A tryptophan sits on a loop of this target, a thioredoxin family protein from Bacteroidota, offering a broad aromatic surface to a binder. Further loops and a helix complete the site, which a 66-residue, three-helix minibinder is modelled against. All structures and outcomes here come from computational prediction, and none has been measured at the bench.

Target sequence: MVATAFVPQDTTFHTSLAEARAIAQKEDKAILMVFAGSDWCRPCMQFKKEILESAEFSDFAGKKIVLLYLDFPTRKKNQLPEEQKKQNEKLAAQYNQQGSFPHIVLLDKNEKVLSTIKFHNQTPADFINECKKHLAS

Starting binder: SEEDKEDFKNFFEMGKRILELRGGSKEALERFEKRMKKYLAENPNAEPAEVIREIFKIMKEALEEQ

Co-folded model of the target and the binder:
């Protein structure tokens, strides 16, 4: 039997800060908080496809961070449940005051801001290394 | 289109809620509404990304002026 190497293609996209923090505390990880516009923001779509869905990022998220993905869709058919929308708006008011999209904030497990990370079409490895600069060894 | 107008209304209302959450006064909200209505009237064919950037830009200006 020929075994094909299976690389997880999907990182869990958490949508609850409370859940992401609980996991981060239990597993001693940071939180990567992403503000995105899934149905209108083309750089957000590129970031998701090229970084968040990469094998390199899946490995990174399995070891060092919990991905918290906060969506802001515009289309009526894509609107989020009210409680999710309220959380996302509250977090945008707190962490994305300039209203940039994508906006990427690295938090520690106690929700302390470690850095913002810019997406500028870097490779997955370079993006991950930028995050790692702010993480404890 | 009628769907685009509804989508922009949803984002406009989101912008007002975020402005309040950031401590915007009634005067800041009125400035936001006035400027957003002017922008939309002057830019009837704006793409969603442009409108959303303008929402946050005007929100920031309204907060800075209170």
């Amino acid at each position: 039997m020929v075994a094909t190497a299976f690389v997880p293609q999907d990182t869990t996209f958490h949508t609850s800060l409370a859940e992401a923090r609980a996991i981060a505390q239990k597993e001693d990880k940071a939180i990567l908080m992403v503000f995105a516009g899934s149905d209108w923001c083309r750089p957000c779509m590129q970031f998701k496809k090229e970084i968040l869905e990469s094998a390199e990022f899946s490995d990174f998220a399995g070891k060092k961070i919990v991905l918290l993905y906060l969506d802001f869709p515009t289309r009526k058919k894509n609107q989020l449940p009210e409680e999710q929308k309220k959380q996302n708006e509250k977090l945008a008011a707190q962490y994305n005051q300039q209203g940039s999209f994508p906006h990427i904030v690295l938090l520690d497990k106690n929700e302390k801001v470690l850095s913002t990370i810019k997406f500028h079409n870097q490779t997955p490895a370079d993006f991950i290394n930028e995050c790692k600069k702010h993480l404890a060894s | 289109s009628e769907e685009d107008k509804e989508d922009f209304k949803n984002f406009f209302e989101m912008g007002k809620r975020i402005l309040e959450l950031r401590g915007g006064s009634k005067e800041a909200l009125e400035r936001f509404e006035k400027r957003m209505k002017k922008y939309l009237a002057e830019n009837p064919n704006a793409e969603p990304a442009e409108v959303i950037r303008e929402i946050f830009k005007i929100m920031k200006e309204a907060l800075e002026e209170q």

The binder's first helix runs from the target's Thr74 loop to its helical residues Glu89 and Ala93. The third helix faces the tryptophan, Trp40, and the loop from Gln98 to Phe101. Every mutation is in the binder, and each candidate is compared with the baseline, the best design so far.

## Candidate 1: F8K and I52V

Phe8, in the first helix, has no steady target contact, while Ile52, in the third, packs against the target's Trp40. Together, F8K and I52V are predicted to improve binding, and both enter the baseline. Lys8 also lacks steady contact, but Val52 touches both Trp40 and Phe101, and binder Pro48 now meets Trp40. A smaller side chain may fit better beside these rings, though neither mutation can be credited alone.

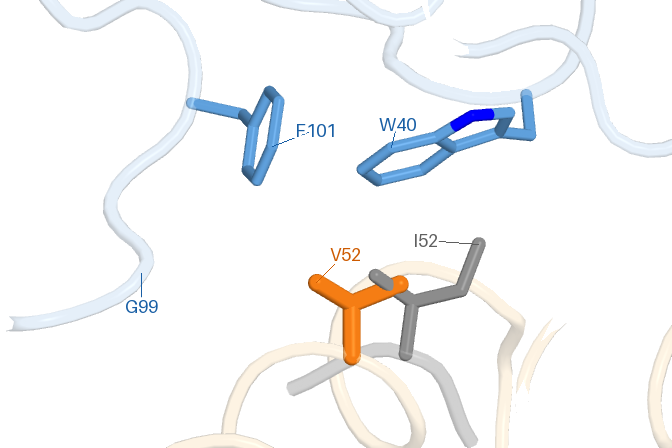
I52V near target Trp40, Gly99 and Phe101, with the old side chain gray, the new one orange and target residues blue. The close-ups each come from a single predicted structure, whose polar contacts are dashed; the text follows the consensus of the predictions, so the two can differ.

## Candidate 2: I18E

Ile18, in the first helix, rests on the target's Glu89 and Ala93. I18E is expected to reduce affinity sharply. The glutamate hydrogen-bonds to the Ala93 backbone but no longer packs on that residue, and binder Met14 loses Glu89. Placing an acid against another acid probably costs more than the hydrogen bond returns.

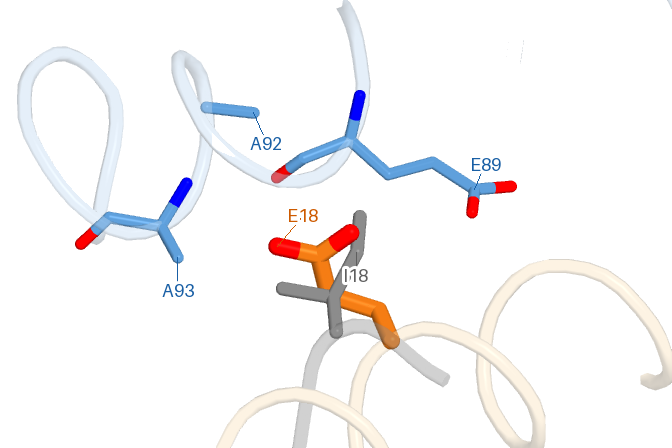
I18E beside target Glu89, Ala92 and Ala93.

## Candidate 3: R22N

Arg22, a turn further along, lies against the target's Ala93 and Gln97 and hydrogen-bonds to the Gln97 backbone. Shortening it with R22N is predicted to impair binding severely. Asn22 only grazes Ala93, and binder Asp7 and Met14 lose packing too. Arginine's reach seems to anchor this end of the helix.

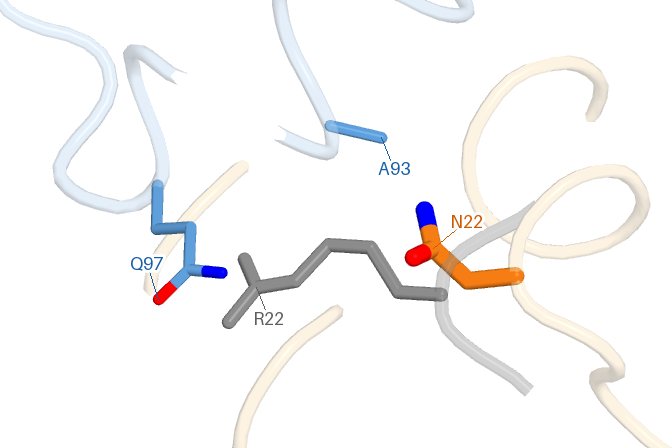
R22N with target Ala93 and Gln97.

## Candidate 4: D7E

Near the start of that helix, Asp7 packs against the target's Thr74 and Arg75, with a backbone hydrogen bond to the former and a salt bridge to the latter. D7E leaves predicted affinity about the same, so Asp7 stays. Glu7 keeps Thr74 but loses Arg75, suggesting that the salt bridge contributes little.

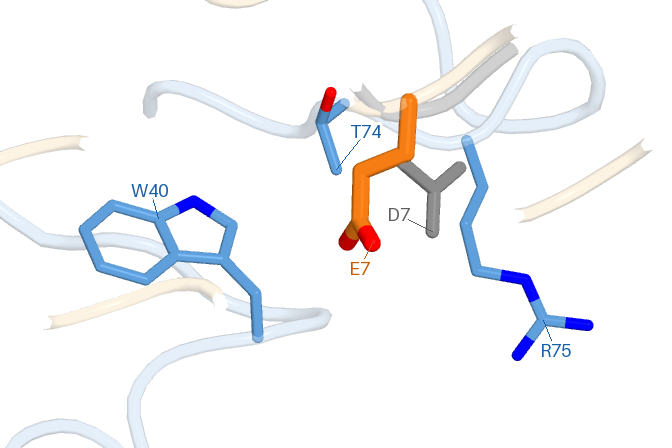
D7E near target Trp40, Thr74 and Arg75.

## Candidate 5: V52L

Val52 contacts the target's Trp40 and Phe101. With V52L, affinity is expected to fall. Leucine touches the same rings, so the contacts alone do not explain the result. Its longer, differently branched side chain may fit them less comfortably.

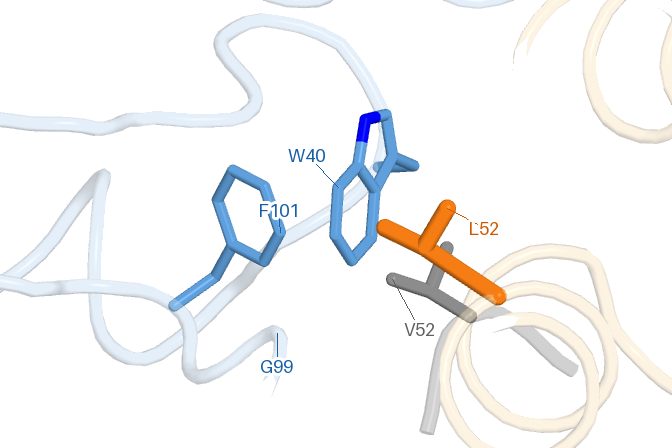
V52L among target Trp40, Gly99 and Phe101.

## Candidate 6: I18M

I18M replaces the isoleucine on the target's Glu89 and Ala93 with a flexible, nonpolar side chain. The mutation is predicted to impair binding. Met18 keeps both partners and adds Ala92, but binder Arg17 stops packing on Glu89. Compact shape may matter more here than extra reach.

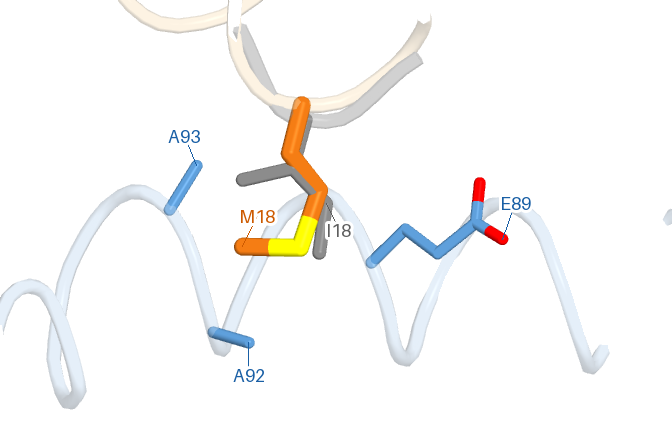
I18M against target Glu89, Ala92 and Ala93.

## Candidate 7: F11I and F32A

Phe11, in the first helix, touches the target's Trp40 and Thr74, whereas Phe32, in the second, has no steady target contact. Combining F11I and F32A has little effect on expected affinity, and neither is kept. Ile11 retains only Thr74, and Ala32 stays off the interface. Both rings may be dispensable, or opposing effects may cancel.

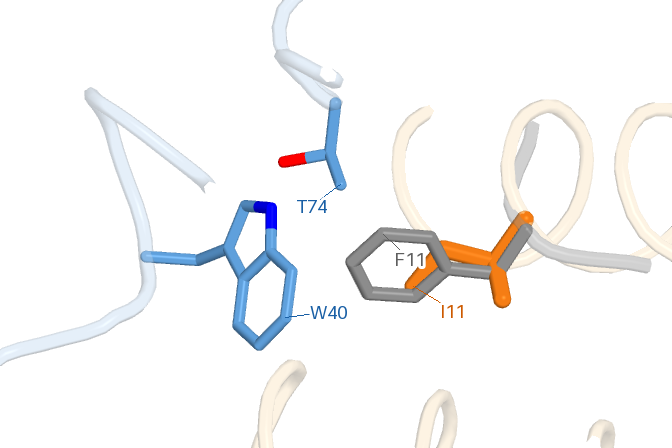
F11I with target Trp40 and Thr74.

## Candidate 8: P48V

Pro48, in the third helix, packs against the target's Trp40. Predicted binding holds steady with P48V, and the baseline keeps proline. Valine makes the same contact, so either small nonpolar residue appears adequate.

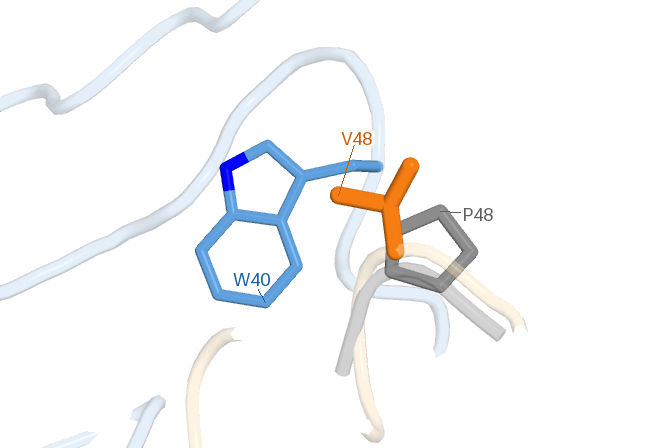
P48V next to target Trp40.

## Candidate 9: F11L and F56L

Phe11 contacts the target's Trp40 and Thr74, and Phe56, in the third helix, lies across its Gln98 and Gly99. A large drop in affinity is expected from F11L with F56L. Leu11 keeps only Thr74, and Leu56 only Gly99. Glycine leaves backbone exposed, which a flat ring can cover well. Since Ile11 also lost Trp40 without a comparable drop, suspicion falls on F56L, but the pair does not isolate it.

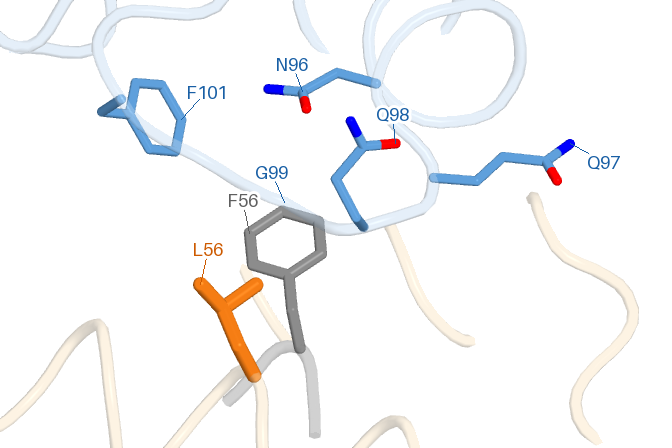
F56L beside target Asn96, Gln97, Gln98, Gly99 and Phe101.

## Candidate 10: D7R

D7R reverses the charge of the aspartate that touches the target's Thr74 and forms a salt bridge with Arg75. It is expected to enhance affinity, and Arg7 joins the baseline. The salt bridge disappears, but arginine packs against Trp40 and Thr74, while binder Asn10 also settles on Thr74. Spanning the two loops is plausibly worth more than the lost charge pair.

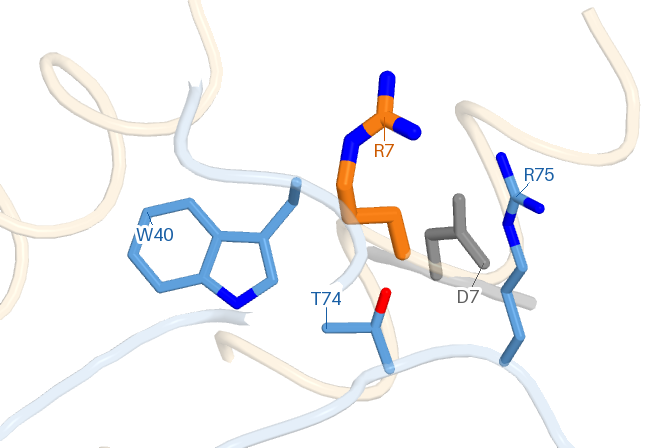
D7R near target Trp40, Thr74 and Arg75.

## Candidate 11: F11I

Phe11 still touches the target's Trp40 and Thr74, and F11I now comes alone, with Arg7 a turn away. This candidate is predicted to improve binding and becomes the baseline. Ile11 contacts only Thr74. Arg7 leaves Trp40, forms a salt bridge with the target's Asp39, and hydrogen-bonds to the Asp39 backbone and to Thr74. Removing the ring may give arginine room to settle. Candidate 7 lacked that arginine and also carried F32A, either of which could explain the difference.

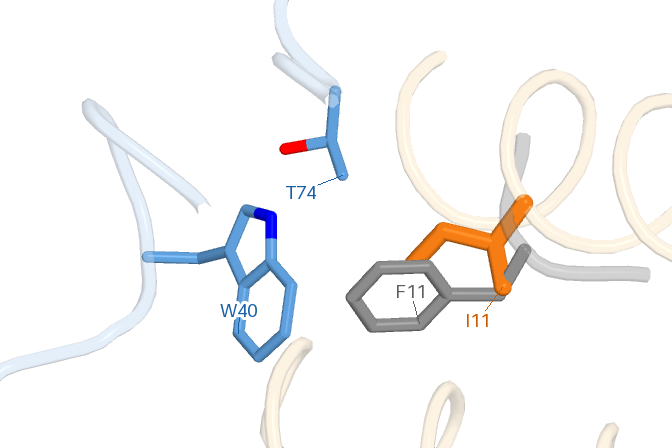
F11I beside target Trp40 and Thr74.

## Candidate 12: K60R

Lys60, in the third helix, just brushes the target's Gln98. K60R makes no appreciable difference to predicted binding and is not retained. Arg60 packs on Gln98 and forms hydrogen bonds with it, including to its backbone. Such bonds may gain little if they merely replace bonds to water.

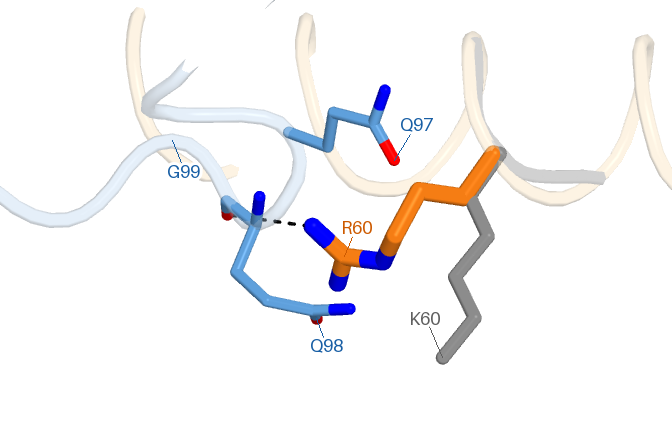
K60R by target Gln97, Gln98 and Gly99.

## Candidate 13: N10R

Asn10, in the first helix, hydrogen-bonds to the backbone of the target's Thr74. Expected affinity is essentially unchanged by N10R, so asparagine remains. Arg10 preserves the bond and reaches Lys76 and Gln79. However, binder Glu6 loses Lys76 and binder Glu3 trades its Arg75 salt bridge for a hydrogen bond, so gains and losses may balance.

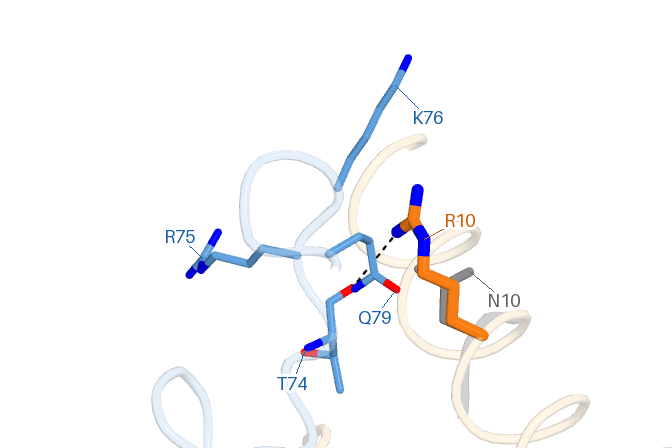
N10R with target Thr74, Arg75, Lys76 and Gln79.

## Candidate 14: P48I and K60R

In this baseline, Pro48 only skims the target's Trp40, as Lys60 does Gln98. Pairing P48I with K60R leaves predicted binding much as it was, and neither carries forward. Ile48 packs against Trp40 and Thr74, and Arg60 again bonds to Gln98. These added contacts apparently contribute little.

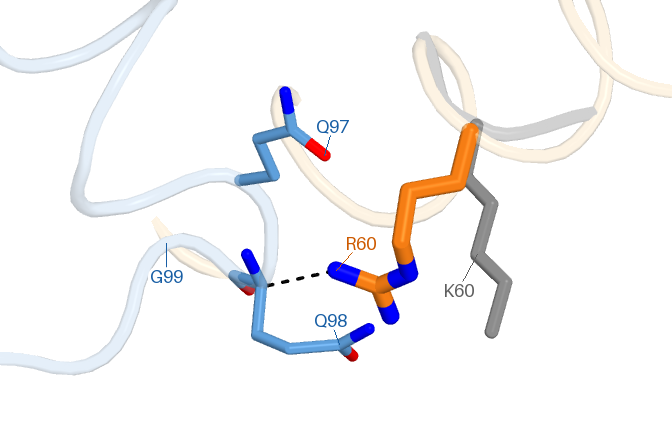
K60R near target Gln97, Gln98 and Gly99.

## Candidate 15: I18F

I18F puts a ring where isoleucine meets the target's Glu89 and Ala93. Affinity is expected to decrease. Phe18 keeps Glu89 and reaches Phe72 but gives up Ala93, while binder Met14 loses Glu89. As with methionine, a larger side chain seems to disturb its neighbours' packing.

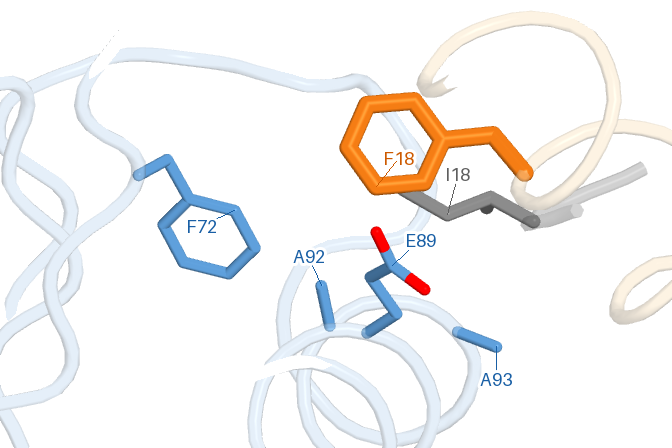
I18F among target Phe72, Glu89, Ala92 and Ala93.

## Candidate 16: E20A

Glu20, in the first helix, makes no lasting contact with the target. E20A is predicted to be about neutral for binding, and the baseline stands. Ala20 is likewise clear of the interface, which probably explains the indifference.

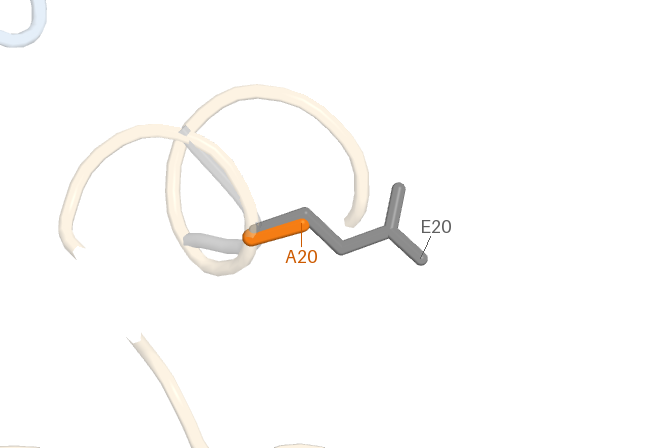
E20A, with no target residue close enough to draw.

## Candidate 17: K34A

Lys34, in the second helix, has no steady target partner. Affinity is expected to stay about level with K34A, which is not adopted. Alanine gains no contact, consistent with a position outside the interface.

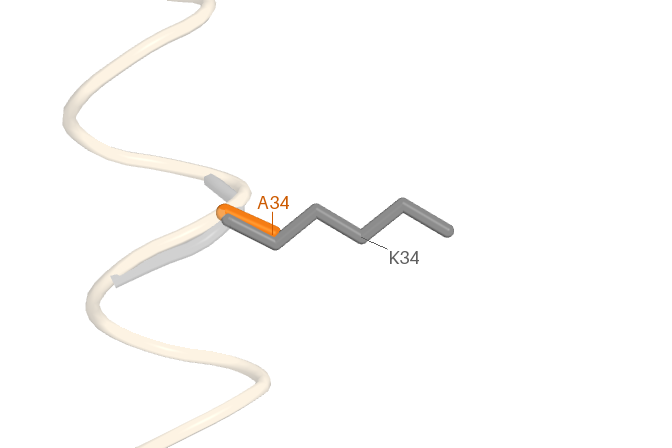
K34A, with no target residue near enough to show.

## What the target wants

The best design is candidate 11, carrying D7R, F8K, F11I and I52V. It is predicted to bind far better than the starting binder, and its interface is modelled with confidence.

Final binder: SEEDKERKKNIFEMGKRILELRGGSKEALERFEKRMKKYLAENPNAEPAEVVREIFKIMKEALEEQ

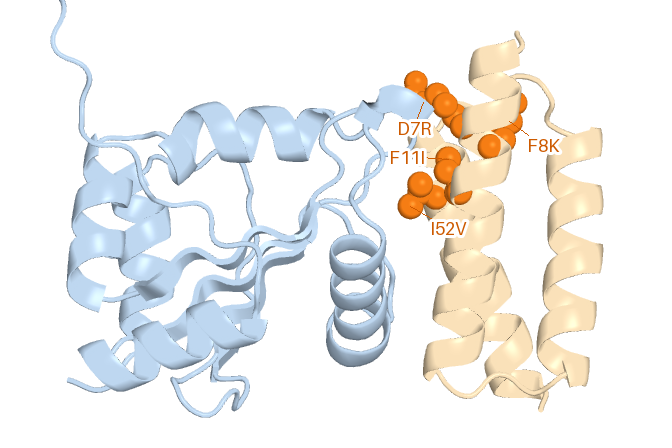
The final complex, with the target pale blue, the binder pale orange and side chains that differ from the start as orange spheres.

Along the binder's first helix, the predictions favor arginine at position 7, reaching the target's Asp39 and Thr74, with isoleucine beside it at 11. They favor compact, branched isoleucine at 18, against the target's Glu89 and Ala93, and a long arginine at 22 to reach the Gln97 backbone. Binder Met14 and Arg17 also engage Glu89, though neither was varied.

On the third helix, they favor valine over leucine at 52, against the target's Trp40 and Phe101, and probably an aromatic ring at 56, over Gln98 and Gly99. The mutations to avoid are an acid or a larger side chain at 18, a short one at 22, and leucines at 11 and 56 together. Extra contacts from binder positions 10, 48 and 60 bring no clear predicted gain, so fit at the central positions appears to matter more than widening the interface.